The target is a BON domain-containing protein: MSEINVSAEDGYEPGLYEIRLKGHLDTRWADQFEGMSFTHESDGTTLLSGLVADQAALHGMLRKVRDLVLPLVSVIQVDRKQVED

The starting binder is a nanobody, numbered sequentially along its chain: QVQLVESGGGVVQAGGSLRLSCAASGSLANVVDFAWYRQAPGNVRRLVAAITGDGLRANYEDSVRGRFTISRDNAENTVSLQMNSLKPEDTAIYYCNVVKRDPVTKEYYDSWGQGTQVTVSS

Computed backbone of the complex, before any changes:
């Protein structure tokens, strides 16, 4: 597994995720979202962004989102651009 | 640009402890997460732990939860990984990582350290 082999070898896939909610999330709920940074966007949404260790962690986070009153707008995995010198 | 330099790796007996340190310099505005990854021989690089830029919220992969602690020292611009109860399967090269979000373009950028070897002998 030293080379890039993305067939369903073990299913492990850490990633950077954006979770967007309609409305501004009350800070009381922030502690339930381990490793997520929160941004209140000018369009009236809350953006949660951060590194998620695996699919189990992502599903756990989405379950917590389901329990919120704010509607879920989107969940996307985002690419990162490396800044190399 | 952010430069990251790891230190603290070495050889340790199973059950032992090590503390990794990552010195960050350069532009640290708009950090989403600091993170530690590890790569064992023959495996892909895997996330071990992450902490938000403000140092308040950390997450961990399941295999290290309760044994490893990620922390941020804002005064020294360092990110540390305290590793306790080490096991041979923790043997890997450990890499420091930072993820930033450009507030104008909304794009994400990261930087990586060079890595530090941790070897846990049984």
């Amino acid at each position: 597994m030293s080379e890039i082999n993305v067939s369903a070898e073990d299913g492990y896939e850490p990633g950077l995720y954006e979770i967007r909610l309609k409305g501004h999330l009350d800070t009381r709920w922030a502690d339930q979202f381990e490793g997520m940074s929160f941004t209140h966007e000018s369009d009236g949404t809350t953006l949660l962004s951060g590194l998620v260790a695996d699919q189990a962690a992502l599903h756990g986070m989405l379950r917590k989102v389901r329990d919120l009153v704010l509607p879920l707008v989107s969940v996307i995995q985002v690419d990162r651009k490396q800044v190399e010198d | 640009q952010v430069q990251l330099v790891e230190s603290g790796g070495g050889v340790v007996q199973a059950g032992g402890s090590l503390r990794l340190s990552c010195a960050a310099s350069g532009s640290l505005a708009n950090v989403v997460d600091f993170a530690w990854y590890r790569q064992a021989p023959g495996n892909v690089r895997r996330l071990v732990a992450a902490i938000t830029g403000d140092g308040l919220r950390a997450n961990y992969e399941d295999s290290v939860r309760g044994r490893f602690t990620i922390s941020r020292d804002n005064a020294e611009n360092t990110v540390s990984l305290q590793m306790n109860s080490l096991k041979p399967e923790d043997t890997a090269i450990y890499y420091c990582n930072v993820v930033k979000r450009d507030p104008v373009t909304k794009e994400y950028y990261d930087s990586w350290g060079q890595g530090t070897q941790v070897t846990v002998s049984s």

All structures and changes in binding described here are computed predictions, and none has been measured.

## Positions 108 and 110

What does Tyr108→Asn + Asp110→Asn do to the starting design, our first reference? The mutant is a much poorer predicted binder. In the reference, CDR3's Tyr108 lies against target Leu16, Glu18, Ser49, Val78 and Arg80 and hydrogen-bonds to Glu18, while Asp110 forms a salt bridge with Arg80. Losing the ring and the charge plausibly explains the result, but the mutant cannot be placed reliably on the target.

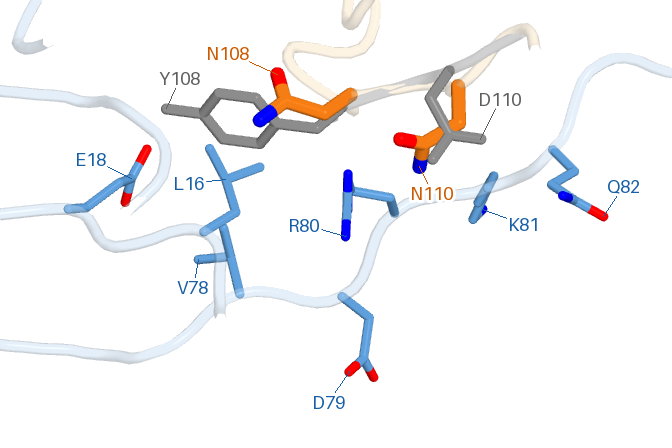
Tyr108→Asn + Asp110→Asn, overlaid on the reference pose near target Glu18 and Arg80, with old side chains gray, new ones orange and target residues blue. Here and below, any dashes link polar atoms that lie close in one sampled model; only those that persist from model to model count as bonds in the text.

## Positions 97 and 99

How does Asn97→Gly + Val99→Trp fare? Predicted affinity is lower. Glycine cannot make Asn97's hydrogen bond to target Arg80, and tryptophan, for all its bulk, reaches only the residues valine already touched: target Leu16, Leu51 and Arg80. Binder Tyr37 and Tyr108 also lose their hold on Arg80, suggesting that the fit around this arginine is disturbed.

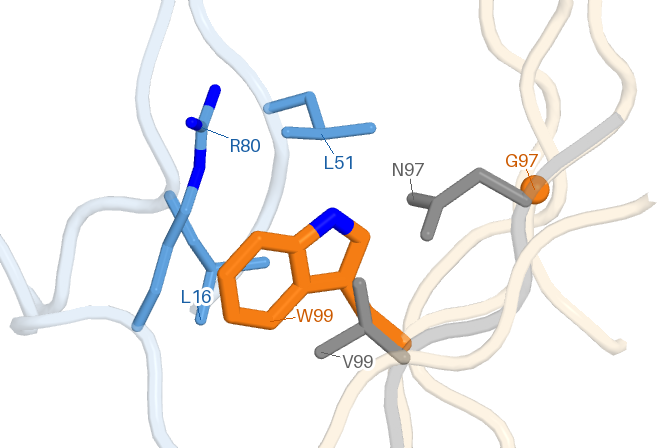
Asn97→Gly + Val99→Trp beside target Leu16, Leu51 and Arg80.

## Phe108 with Glu110

What about the conservative pair Tyr108→Phe + Asp110→Glu? This is a poorer predicted binder. The ring and the negative charge remain, but phenylalanine lacks the hydroxyl for bonding to target Glu18. With no dependable model of the complex, we cannot trace the loss to either substitution.

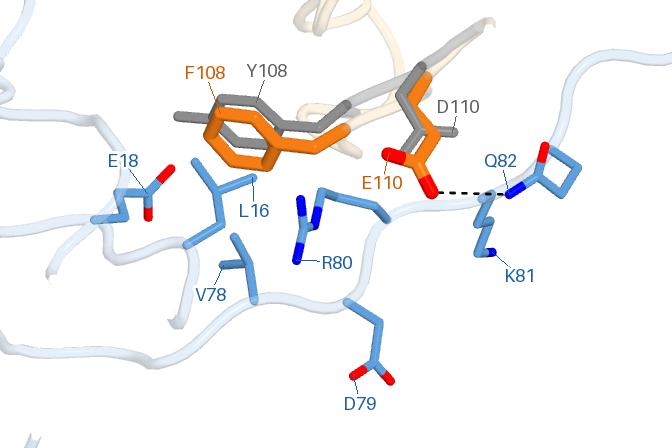
Tyr108→Phe + Asp110→Glu near target Glu18, Arg80 and Lys81.

## Phe108 with Gly110

And Tyr108→Phe + Asp110→Gly? The predicted affinity falls below the reference's. Phenylalanine keeps tyrosine's packing, and both positions still pair with the backbone of target Lys81, with glycine also bonding to Val83. Gone are the hydrogen bond to target Glu18 and the salt bridge to Arg80, so packing and backbone pairing seem unable to replace these polar links.

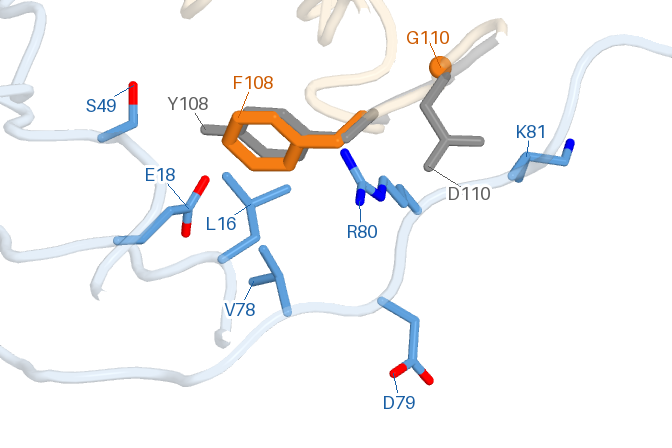
Tyr108→Phe + Asp110→Gly among target Leu16, Glu18, Arg80 and Lys81.

## Positions 57 and 108

Where does Arg57→Ile + Tyr108→Pro take us? It gives a far poorer predicted binder. CDR2's Arg57 had rested on target Phe38 and hydrogen-bonded to the Met36 backbone. Proline removes Tyr108's ring and also the amide hydrogen available for backbone pairing with target Lys81. Either change could be costly, though the mutant's placement is too uncertain to tell.

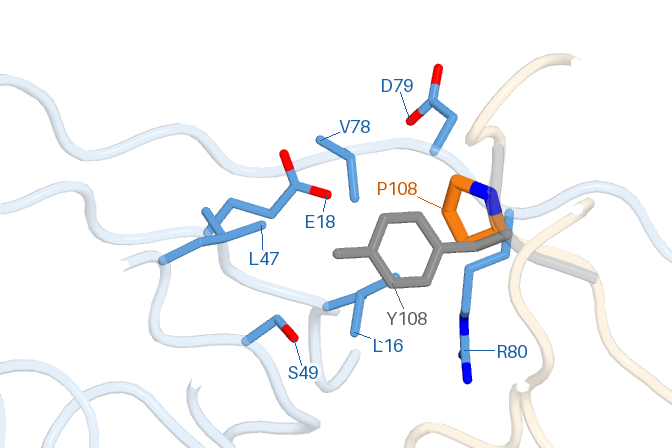
Tyr108→Pro near target Leu16, Glu18 and Arg80.

## Positions 59 and 110

What follows from Asn59→Leu + Asp110→Glu? Predicted affinity is higher, and this mutant becomes the reference. Glutamate keeps the salt bridge to target Arg80 and the backbone pairing with Lys81, and adds a hydrogen bond to Gln82, perhaps through its longer reach. In CDR2, Leu59 trades asparagine's bonds to the backbone of target Glu34 and Leu51 for nonpolar contact with Leu51. Binder Asp33 loses its own bond to Leu51, so the gain comes despite some losses and belongs to the pair.

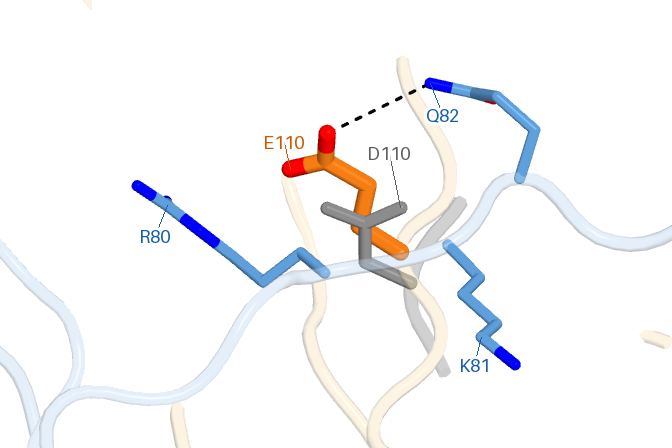
Asp110→Glu beside target Arg80, Lys81 and Gln82.

## Positions 109 and 110

How does the new reference respond to Tyr109→Glu + Glu110→Leu? Its predicted affinity drops sharply. Tyr109 had lain against target Lys81 and Val83, whereas glutamate only grazes Lys81 despite their opposite charges. Leu110 still touches target Arg80 but offers neither the salt bridge nor the hydrogen bond to Gln82. An acid apparently needs the right position, and moving it one residue along does not serve here.

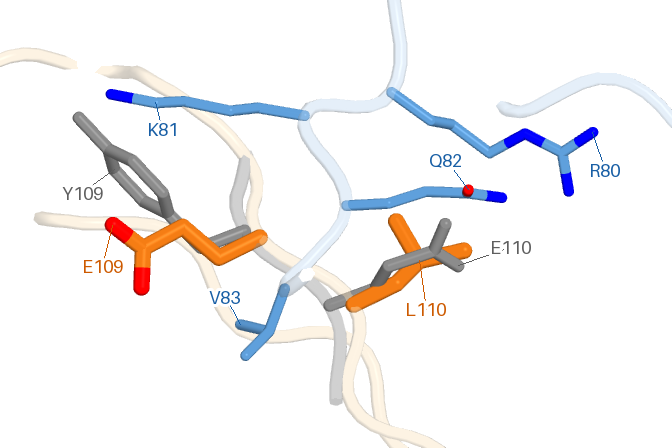
Tyr109→Glu + Glu110→Leu along target Arg80 to Val83.

## Positions 50 and 108

What would you expect of Ala50→Phe + Tyr108→Phe? The result is a much poorer predicted binder. Phe50 in CDR2 meets target Gly35 and Leu51, where alanine hardly reached, but binder Thr52 and Leu59 lose contacts, possibly through crowding. Phe108 meanwhile gives up the hydrogen bond to target Glu18 and the contact with Arg80.

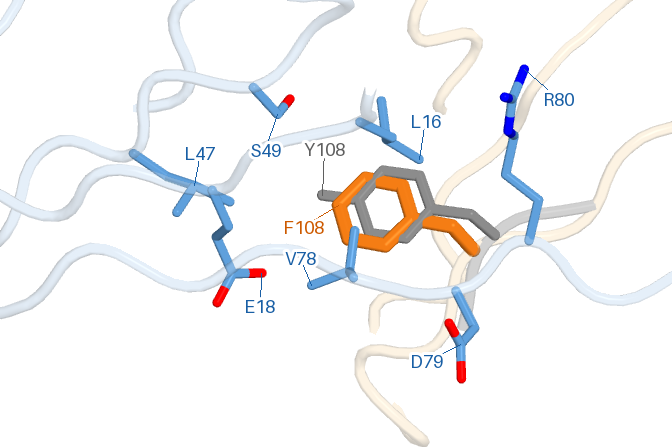
Tyr108→Phe near target Leu16, Glu18 and Arg80.

## Positions 33 and 52

What happens with Asp33→Asn + Thr52→Ser? We get a better predicted binder, and both substitutions are carried forward. CDR1's Asp33 was only brushing the target, while Asn33 sits against Leu51 and hydrogen-bonds to the backbone of Gly35 and Leu51. Its amide can donate to backbone carbonyls, which a charged carboxylate cannot.

Ser52 touches target Gly35, Met36 and Ser37 more lightly than threonine did. The smaller residue may let CDR2 settle, since binder Gly53 gains a backbone bond to target Ser37 and Arg57 now meets Asp31 and Glu34.

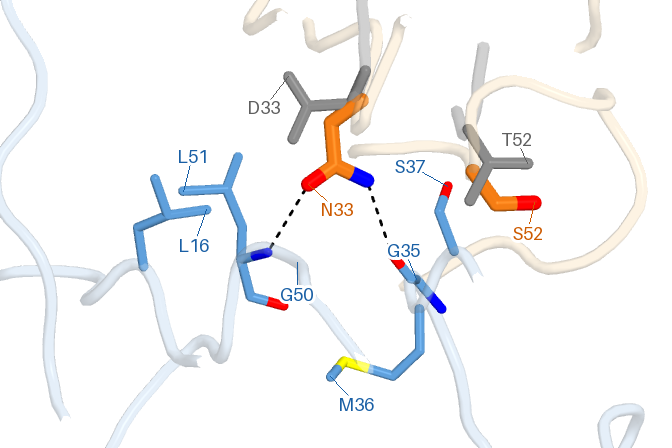
Asp33→Asn + Thr52→Ser near target Gly35, Met36, Ser37 and Leu51.

## Positions 35 and 99

What comes of Ala35→Ser + Val99→Ile? Predicted affinity rises, making this the reference. Val99 had been left touching only target Leu16. Isoleucine, one carbon larger, also reaches Leu51 and Arg80, and binder Tyr108 regains contact with Arg80. Ser35 merely skims target Leu51, as alanine did. Better filling at 99 is the likelier cause, although the substitutions are not tested apart.

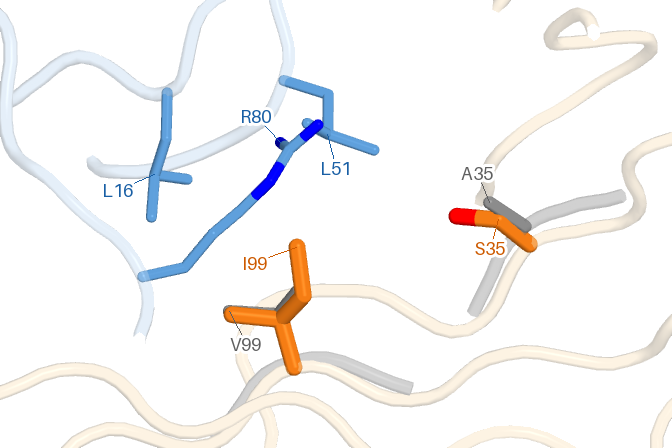
Ala35→Ser + Val99→Ile beside target Leu16, Leu51 and Arg80.

## Positions 31 and 57

How does Val31→Gln + Arg57→His compare? It is a poorer predicted binder. Binder position 31 stays at the fringe of target Ser37 with either side chain. Histidine keeps the backbone pairing with target Gly35 and touches Ala30 and Asp31, but loses arginine's contacts with Glu34 and Phe38 and its bond to the Met36 backbone. It may be too short to span this surface.

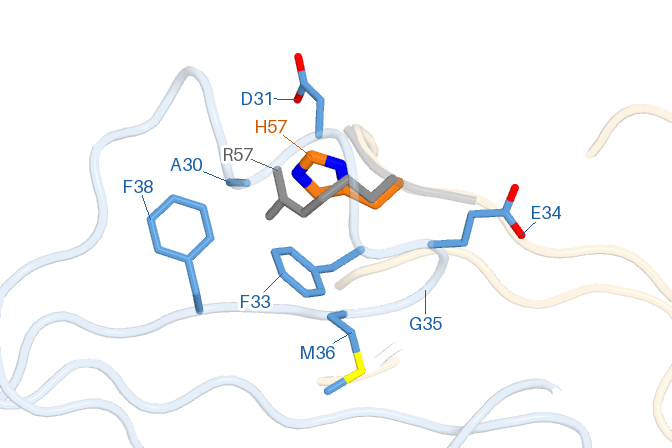
Arg57→His near target Asp31, Glu34, Met36 and Phe38.

## Positions 53 and 110

What is the effect of Gly53→Ala + Glu110→Asp? The mutant has lower predicted affinity. Ala53 preserves the backbone bond to target Ser37. Asp110 retains the salt bridge to Arg80 but no longer lies against that residue or bonds to Gln82, and binder Tyr108 also slips off Arg80. This suggests that length matters alongside charge at 110, though the added methyl at 53 may contribute.

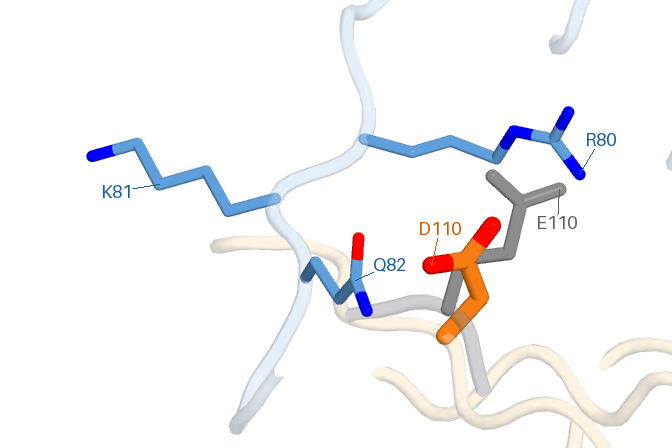
Glu110→Asp beside target Arg80, Lys81 and Gln82.

## Positions 32 and 57

Now take Val32→Ala + Arg57→Val: which way does it go? Predicted affinity goes down. Ala32 keeps its backbone bond to target Ser37 but loses valine's contact with Ser49. Val57 touches target Ala30, Asp31 and Glu34, without arginine's hydrogen bonds to Gly35 and Met36 or its contact with Phe38. Both side chains shrink, and the lost coverage probably costs.

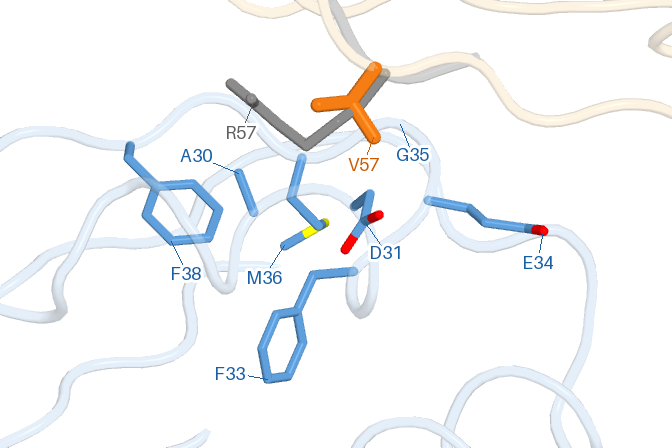
Arg57→Val near target Ala30, Asp31, Glu34 and Phe38.

## Positions 33 and 59

What if two starting residues return, in Asn33→Asp + Leu59→Asn? Predicted affinity is far lower. Asp33 still touches target Leu51, but the hydrogen bonds to the Gly35 and Leu51 backbone vanish, and binder Tyr108 loses contact with Arg80. Position 59 rests on target Glu34 either way, so the contacts point mainly to the amide at 33, without isolating it.

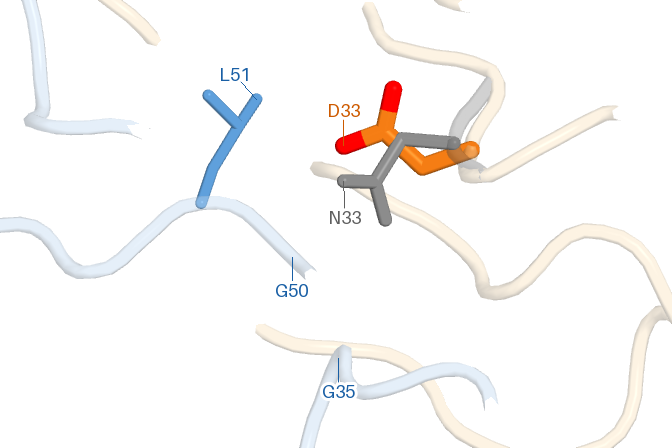
Asn33→Asp beside target Gly35, Gly50 and Leu51.

## Positions 52 and 107

How do things stand with Ser52→Tyr + Glu107→Asp? This mutant is a far poorer predicted binder. Asp107 in CDR3 keeps the salt bridge to target Lys81. Tyr52 makes more contact than serine, lying along target Gly35 to Ser37 and bonding to the backbone of Phe33 and Met36. Yet binder Asn33 and Gly53 lose their hydrogen bonds to the target. The large ring seems to make its own contacts at its neighbours' expense.

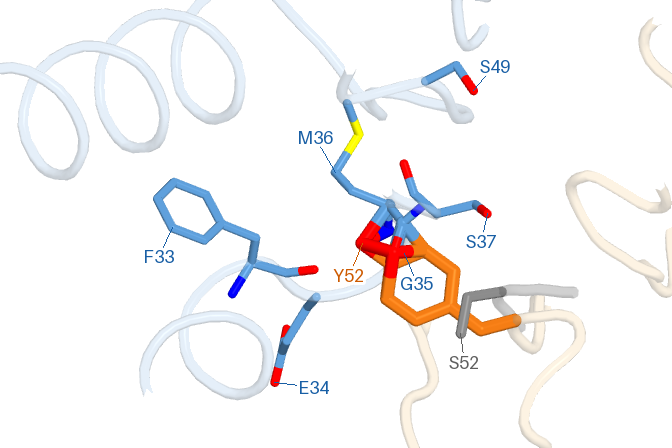
Ser52→Tyr near target Phe33, Gly35, Met36 and Ser37.

## Positions 33 and 57

What does Asn33→Thr + Arg57→Phe bring? A large fall in predicted affinity results. Thr33 touches target Leu51 but makes none of asparagine's bonds to the target backbone. Phe57 meets only target Ala30 and Asp31, giving up Glu34, Phe38 and the bonds to Gly35 and Met36. Contact alone appears to be a poor substitute for hydrogen bonding along this loop.

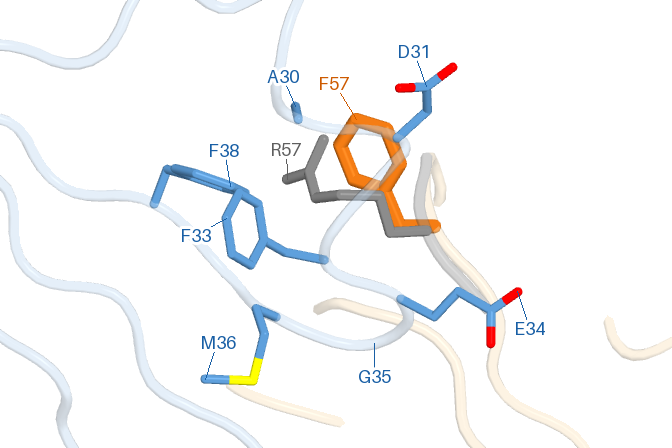
Arg57→Phe near target Ala30, Asp31, Met36 and Phe38.

## The design and its target

The best design carries Asp33→Asn + Ala35→Ser + Thr52→Ser + Asn59→Leu + Val99→Ile + Asp110→Glu. It is a far better predicted binder than the start, with a confidently modelled interface.

Its sequence is: QVQLVESGGGVVQAGGSLRLSCAASGSLANVVNFSWYRQAPGNVRRLVAAISGDGLRALYEDSVRGRFTISRDNAENTVSLQMNSLKPEDTAIYYCNVIKRDPVTKEYYESWGQGTQVTVSS

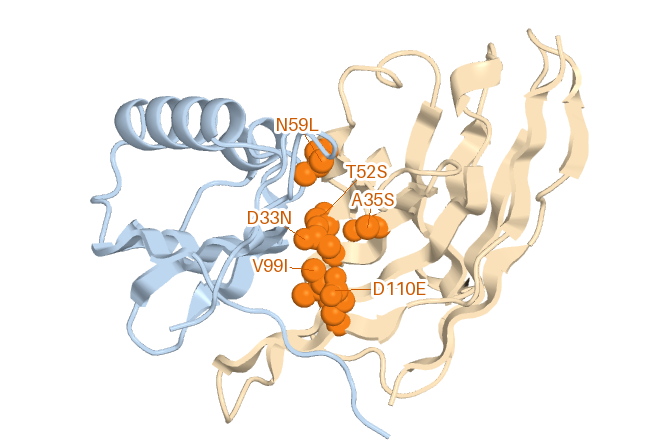
The whole final complex, with the target pale blue, the binder pale orange and side chains that differ from the start as orange spheres.

So what does this target want? Since substitutions came in pairs, preferences at single positions are inferences. In CDR3, the predictions favor tyrosine at 108, with a ring to cover the patch around target Leu16 and a hydroxyl for Glu18. They favor glutamate at 110, reaching target Arg80 and Gln82, and a medium-sized branched side chain such as isoleucine at 99, against Leu16 and Leu51. Binder Tyr109 and Glu107 engage target Lys81. Binder Arg101 and Arg65, never varied, form salt bridges, the former with target Glu18 and Glu41 and the latter with Glu34.

In CDR1 and CDR2, the predictions favor residues that satisfy the target's exposed backbone: asparagine at 33 for Gly35 and Leu51, and a long arginine at 57 for Met36. A small residue at 52 appears to leave room for these and for binder Val32 and Gly53 to bond to target Ser37. Leu59 and Ser35 are carried along with less evidence of their own.

The changes to avoid, on these predictions, are bulky aromatics at binder positions 50, 52 and 99, loss of the tyrosine at 108 or the charge at 110, and replacements at 33 and 57 that give up hydrogen bonds to the target's backbone.